# Substitutions in a minibinder against a DUF4845 domain-containing protein

The target is a DUF4845 domain-containing protein from Gammaproteobacteria.

Target sequence: MKSKQTQRGMGLLGLMFYIGMGGFGVYTLFALLPVYLEYFEVRSSMDSLKEGVSEGDLNSRRLKDLLLRRFQVNSIQHAGPQDITITPAQHHFQVGVSYEVRIPWFANIDLVTRFQHETQVTRP

Starting binder sequence: SPRRKAITRELGKIAEAPFLESTYKFIDENAEEDAAAALAAAGGHMSPEVRAEIEEIYAEAEEHREIARKVIPLMMYLIVDKVNN

Structure prediction before any mutation:
């Protein structure tokens, strides 16, 4: 007898809570997914530098310009010139990208994702 | 970006069925727990009154499944709309 009333009230309330929390989780994942997809494009652009390096006159500035042009072609919006670090070494350039993406979430709360990738480009 | 919006819409279509199925599992598990508790409260004796209570528990679970079938597609649409706009 007692469980019937409690079950009906708590059952519907539990259902609404489950759907609400699950929906909020899906909302959060969908908000995050585009920035992670962009990060994989950033990684791909950086790794393609290993293949596309031409002969001769490679320096840090030219390599950075090549990477930025690949970012433009791939419509990368959240990584720019200020996020790229190129360190010349004896036999290679160390290419690093480090950036943050701030994602409006709800109310006065933002999500911040941090991304970093490094690759090496052999000197010609 | 049109490409990013299209991806989100496709993910919404793909995610709806698993979310609904997960919700059905939640509903069914709670109904099973409630039915077991009703029988245990009666000392394990399956009287006509306990049987009627158990049948009512599963009828309510079906009502909740109907609610989920209406609410979850609407909620998925709203989530995709919010993310894209």
């Amino acid at each position: 007898m007692k469980s019937k009333q409690t079950q009906r009230g708590m059952g519907l309330l539990g259902l609404m809570f489950y759907i609400g929390m699950g929906g909020f989780g899906v909302y959060t994942l969908f908000a995050l997914l585009p920035v992670y997809l962009e990060y994989f494009e950033v990684r791909s652009s950086m790794d393609s530098l290993k293949e596309g390096v031409s002969e001769g006159d490679l320096n840090s500035r030219r390599l950075k310009d090549l990477l930025l042009r690949r970012f433009q072609v791939n419509s990368i919006q959240h990584a720019g010139p200020q996020d790229i670090t190129i360190t010349p070494a004896q036999h290679h350039f160390q290419v690093g990208v480090s950036y943050e993406v701030r994602i409006p979430w709800f109310a006065n709360i933002d999500l911040v994702t941090r991304f970093q990738h490094e690759t090496q480009v052999t000197r010609p | 970006s049109p490409r990013r919006k299209a991806i989100t819409r496709e993910l919404g279509k793909i995610a709806e069925a698993p979310f609904l199925e997960s919700t059905y599992k939640f509903i069914d598990e709670n109904a099973e727990e409630d039915a077991a508790a009703a029988l245990a409260a009666a000392g394990g004796h399956m009287s006509p009154e306990v049987r009627a209570e158990i049948e009512e528990i599963y009828a309510e679970a079906e009502e909740h499944r109907e609610i989920a079938r209406k609410v979850i597609p609407l909620m998925m649409y709203l989530i995709v709309d919010k993310v894209n706009n």

All structures and binding outcomes described here were predicted by computer rather than measured.

## Val71 to Ile

For the Val71 to Ile mutant, predicted binding was essentially unchanged. Val71, in the binder's second helix, only grazed target Ile19, whereas the larger isoleucine rested against target Met16. Elsewhere, binder Arg3 lost its salt bridge to target Glu41, and binder Ile7 lost contact with target Leu37. The gain and losses may have cancelled, and the starting binder remained the best design so far.

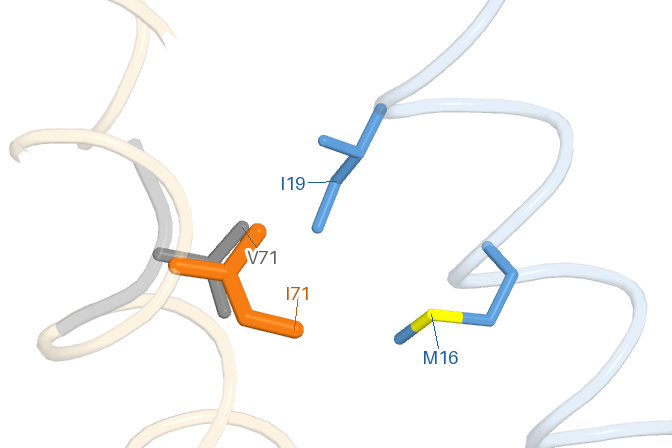
Val71 to Ile beside target Met16 and Ile19, with the old side chain in gray, the new one in orange and target residues in blue. Dashes in these pictures mark polar contacts in a single prediction; only those that persist from model to model count as bonds in the text.

## Glu60 to Pro

Glu60 to Pro was probably a neutral change, according to the prediction. Glu60, in the second helix, had lain against target Arg8, while proline made no lasting contact with the target. Proline also lacks the backbone NH that helps hold a helix together, so the result suggested a tolerant site. The substitution was not kept.

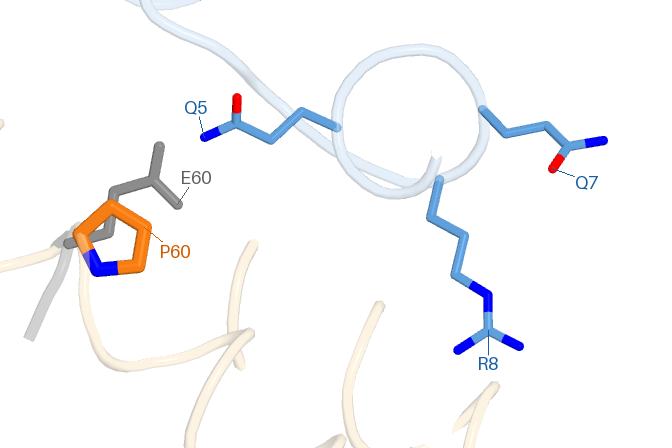
Glu60 to Pro, shown with target Gln5, Gln7 and Arg8.

## Glu56 to Pro

For modelled binding, Glu56 to Pro was neutral. One helical turn before Glu60, binder Glu56 had touched target Arg8 and formed a salt bridge with it. Proline did neither. Exposed salt bridges often contribute little because water competes for both charges, which may explain the tolerance. The best design so far kept Glu56.

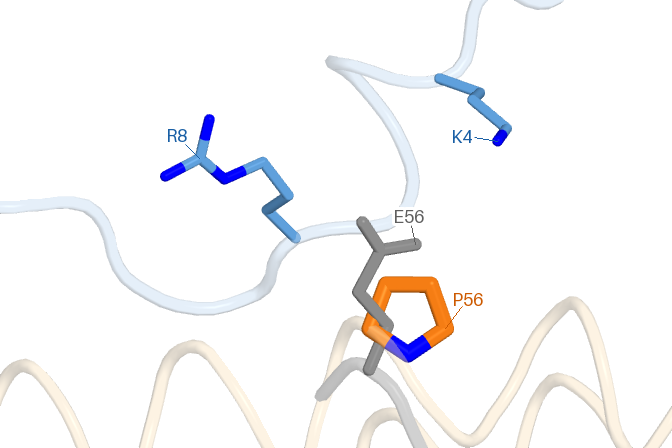
Glu56 to Pro, shown with target Lys4 and Arg8.

## Glu53 to Arg

Glu53 to Arg neither helped nor hurt predicted binding. This second-helix glutamate had only brushed target Lys4, and arginine made similarly faint contact with target Lys4 and Gln7. Far away, binder Arg4 gained a salt bridge to target Glu38. Reversing a charge near a lysine might seem costly, but the position was probably too peripheral to matter. The substitution was set aside.

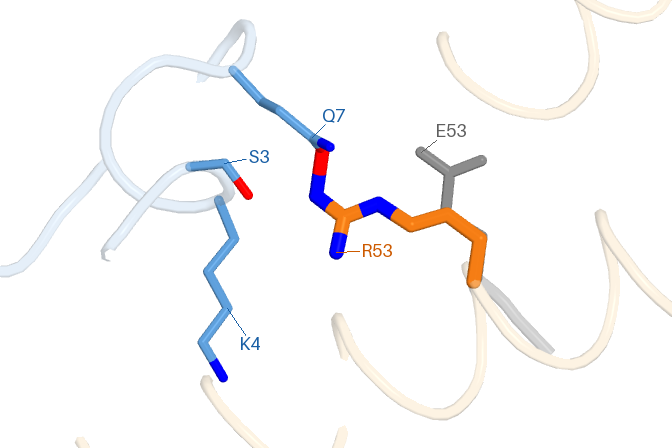
Glu53 to Arg near target Ser3, Lys4 and Gln7.

## Phe26 to Leu

With Phe26 changed to Leu, the binder was expected to bind about as before. In the first helix, the phenylalanine ring had covered target Gly14 and Tyr18. Leucine kept Tyr18 but exchanged Gly14 for target Met10.

Binder Ile27 and Asn30 also reached target Met10, and binder Asp34 met target Arg8. Meanwhile, binder Arg3 lost its salt bridge to target Glu41, Glu60 moved off target Arg8, and His64 left target Leu12. The interface seemed to accommodate a smaller hydrophobic side chain by rearranging, and Phe26 was retained.

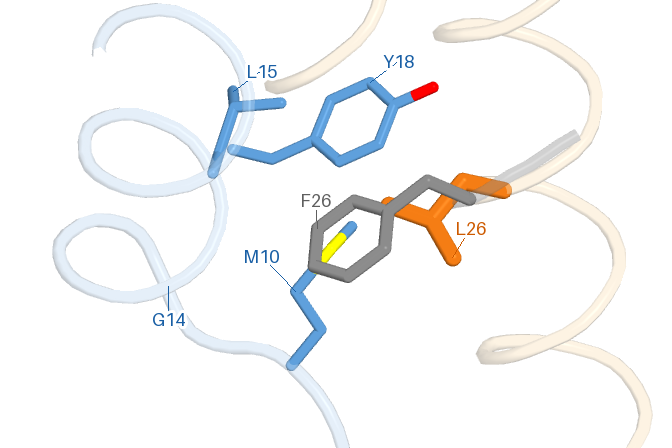
Phe26 to Leu among target Met10, Gly14, Leu15 and Tyr18.

## Val71 to Leu

For the Val71 to Leu mutant, predicted binding stayed about level. Leucine reached from the second helix to both Met16 and Ile19 of the target, a fuller hydrophobic contact than valine had made. As with isoleucine, however, the links from binder Arg3 to target Glu41 and from binder Ile7 to target Leu37 disappeared. Neither larger side chain brought a net benefit, so Val71 stayed.

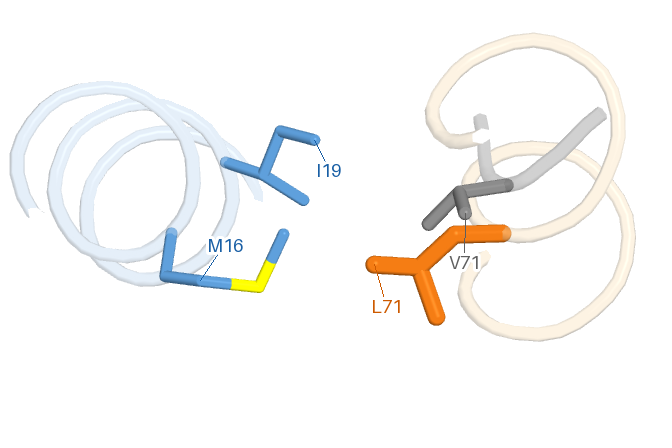
Val71 to Leu beside target Met16 and Ile19.

## Ile72 to Val

Ile72 to Val came out of the calculation as a probably neutral change. Both side chains sat against target Ile19 from the binder's second helix. Valine is also branched and nonpolar, just one carbon smaller, and it apparently sufficed for this contact. The starting binder was still the best design so far.

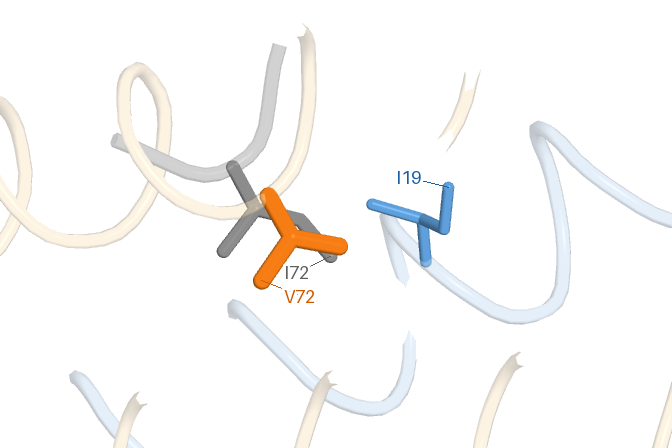
Ile72 to Val next to target Ile19.

## Pro18 to Leu

For predicted binding, Pro18 to Leu was beneficial. Neither proline nor leucine at this first-helix position made a persistent contact with the target, so the changes lay elsewhere. Binder Arg4 gave up its side-on contact with target Pro34, settled against target Leu37 and Glu41, and gained a hydrogen bond to the backbone of target Asn74. Binder Ile79 lost target Gly23, and binder Val83 lost target Tyr27.

A proline inside a helix interrupts backbone hydrogen bonding and often introduces a bend. Replacing it may have regularized the helix and repositioned Arg4, although the contacts alone could not establish this. The mutant became the best design so far, and Leu18 was carried forward.

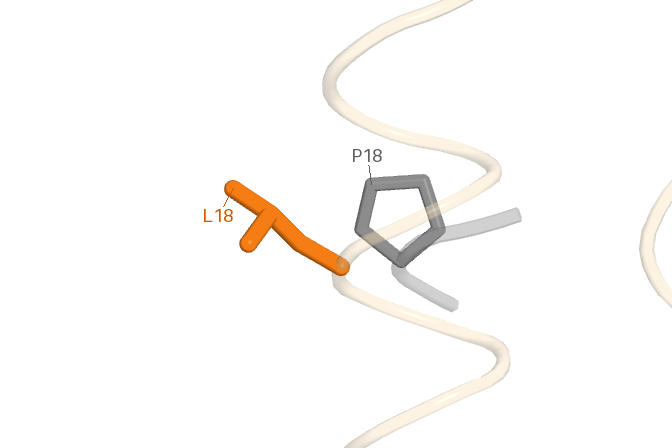
Pro18 to Leu, with no target residue close enough to be drawn.

## Ser22 to Asn

On the Leu18 background, Ser22 to Asn neither strengthened nor weakened computed binding. The serine, in the first helix, had formed a hydrogen bond with target Tyr18, which asparagine only skimmed. That bond was probably worth little, perhaps because the tyrosine hydroxyl could pair with water instead. Ser22 remained in place.

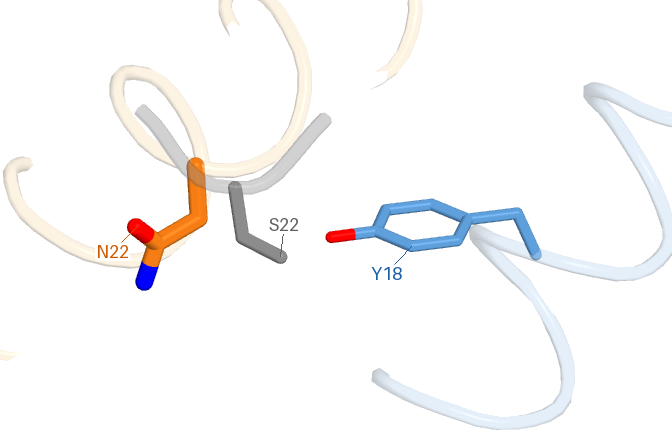
Ser22 to Asn beside target Tyr18.

## Asp34 to Glu

With Asp34 changed to Glu, the binder was predicted to bind much as before. This first-helix aspartate had touched target Gln7 in the starting design but had no stable partner in the best design so far. The longer glutamate found none either. Binder Glu53 lost contact with target Lys4, and binder Glu60 lost its salt bridge to target Arg8, at no evident cost. The substitution was not adopted.

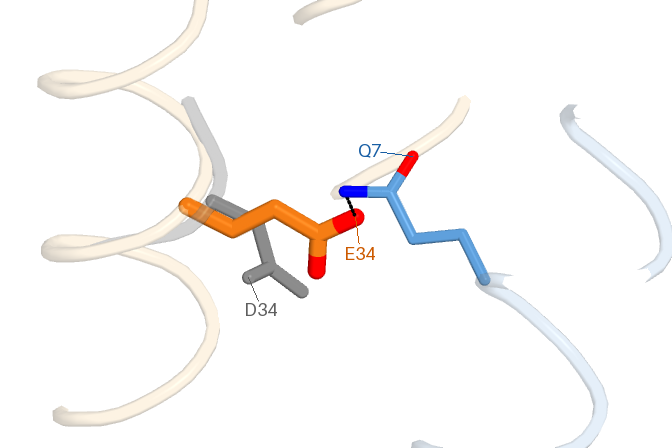
Asp34 to Glu, shown with target Gln7.

## Arg4 to Lys

For the Arg4 to Lys mutant, predicted binding deteriorated. Near the start of the first helix, the arginine had lain along target Leu37, Glu38 and Glu41, formed a salt bridge with Glu41, and donated hydrogen bonds to the backbone of target Asn74 and Ser75. Lysine preserved only the salt bridge. Binder Glu53 also lost contact with target Lys4.

Because the charge was conserved, the likely explanation was shape and hydrogen bonding. Arginine's flat guanidinium group can address several acceptors at once, which lysine's compact amino group does less well. The best design so far kept Arg4.

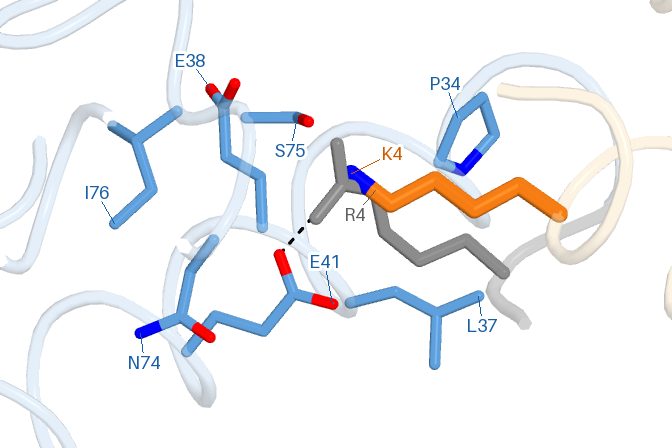
Arg4 to Lys among target Leu37, Glu38, Glu41, Asn74 and Ser75.

## Met75 to Leu

Met75 to Leu was modelled as a probably neutral change. From the second helix, the flexible methionine had fitted against target Ile19 and Gly23, while the shorter, branched leucine scarcely reached them. Binder Glu56 also lost its salt bridge to target Arg8. Binder Phe19 had covered the same hydrophobic patch in the starting design and may have cushioned the loss. Met75 was retained.

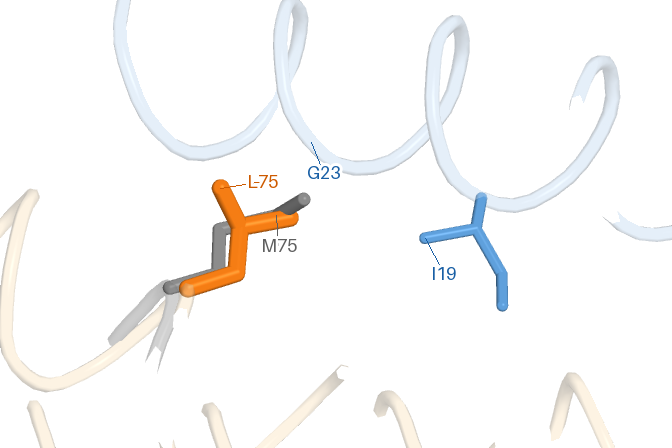
Met75 to Leu facing target Ile19 and Gly23.

## Glu60 to Asp

In terms of expected binding, Glu60 to Asp was neutral. Although shorter, aspartate preserved both the close contact and the salt bridge with target Arg8. Along the same second helix, binder Glu56 took over from Glu53 in touching target Lys4. The long, flexible target arginine could presumably meet either acid, and the best design so far was unchanged.

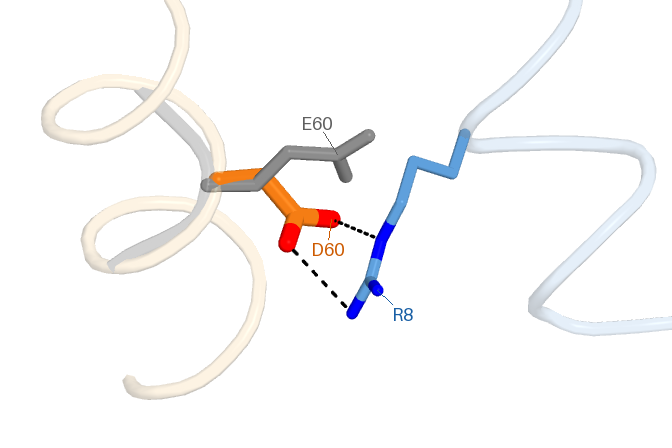
Glu60 to Asp beside target Arg8.

## Thr8 to Ile

Thr8 to Ile helped predicted binding. One turn beyond Arg4 in the first helix, the threonine had contacted target Phe30 and Leu33. Isoleucine kept both and extended to target Pro34 and Leu37.

Both side chains branch at the beta carbon, but isoleucine carries an ethyl group where threonine has a hydroxyl. It therefore probably covered this nonpolar patch more completely, without bringing a polar group into it. This mutant became the best design so far, carrying Ile8 together with Leu18.

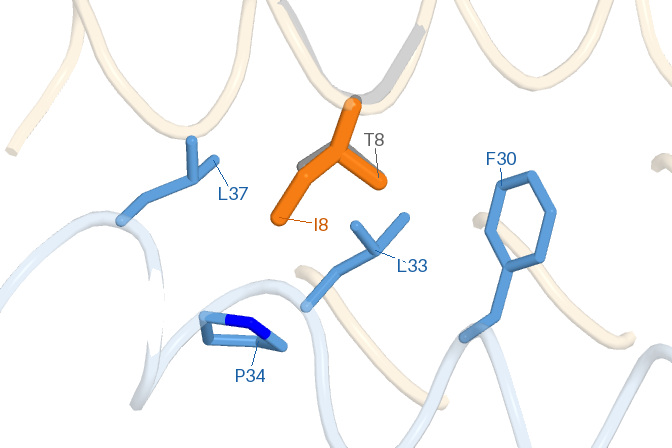
Thr8 to Ile against target Phe30, Leu33, Pro34 and Leu37.

## Glu60 to Lys

With Glu60 changed to Lys, the binder was computed to bind about as readily as before. The second-helix glutamate's contact and salt bridge with target Arg8 were lost, and lysine found no regular partner. Proline, aspartate and lysine had each been tolerated here, suggesting that this charge pair contributed little. Glu60 was left in place.

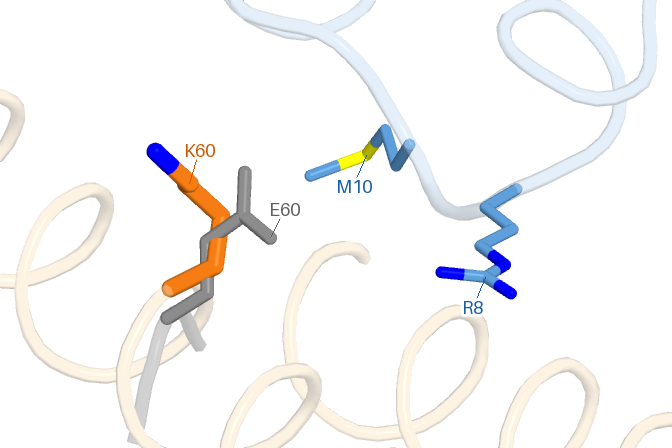
Glu60 to Lys, shown with target Arg8 and Met10.

## His64 to Tyr

For the His64 to Tyr mutant, predicted binding was little changed. The histidine, in the second helix, had rested on target Leu12 and Leu15. The larger tyrosine kept both, added target Met10 and Gly11, and formed a hydrogen bond to the backbone of target Leu12. The contacts did not explain why this broader footprint brought no gain, and the substitution was not carried forward.

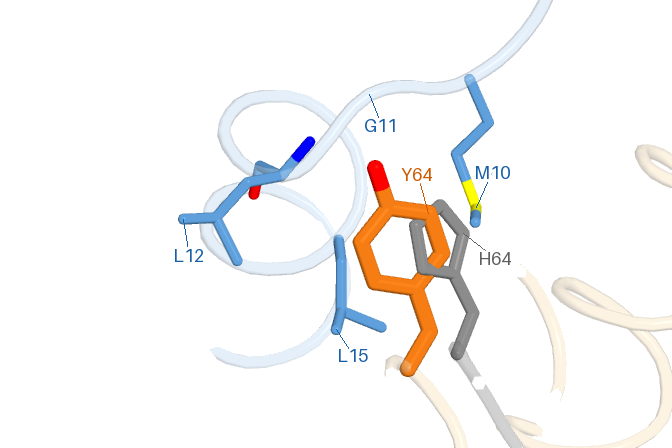
His64 to Tyr among target Met10, Gly11, Leu12 and Leu15.

## The final design

The best design overall combined Pro18 to Leu with Thr8 to Ile. It was predicted to bind far better than the starting binder, and its interface was modelled with confidence.

Final binder sequence: SPRRKAIIRELGKIAEALFLESTYKFIDENAEEDAAAALAAAGGHMSPEVRAEIEEIYAEAEEHREIARKVIPLMMYLIVDKVNN

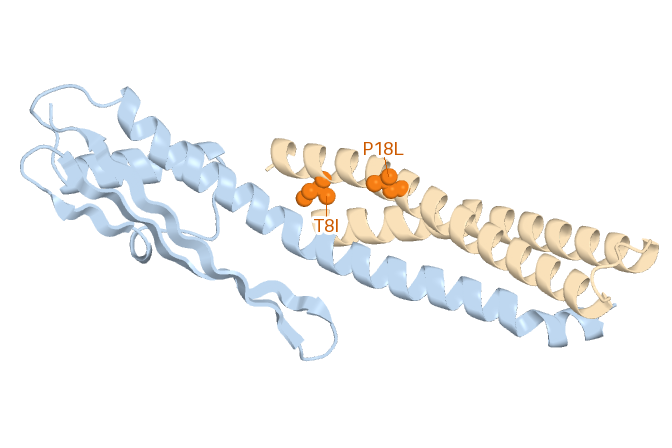
The final complex, with the target in pale blue, the binder in pale orange and the side chains that differ from the start as orange spheres.

## What this target wants from a binder

The predictions favored two binder helices covering a long, largely hydrophobic helical surface on the target. The clearest preferences lay at one end. Binder position 4 favored arginine, which paired with target Glu38 and Glu41 and reached the backbone of Asn74 and Ser75. Position 8 favored nonpolar isoleucine over threonine against target Phe30, Leu33, Pro34 and Leu37. Position 18 favored leucine over proline, possibly through helix shape.

Binder Ile7, Leu11, Ala15, Met76, Ile79, Val80 and Val83 supplied further nonpolar contacts around target Val26 to Leu37. Binder Phe19, Thr23, Phe26, Ile27, Ile67, Ile72 and Met75 covered the stretch from target Gly14 to Gly23. Most were never varied, so their importance was inferred from structure alone, though smaller or shorter hydrophobic side chains were tolerated at 26, 72 and 75.

The predictions argued against lysine at binder position 4, and against returning to threonine at 8 or proline at 18. They gave little reason to enlarge residues 64 or 71, or to tune the charges facing target Lys4 and Arg8.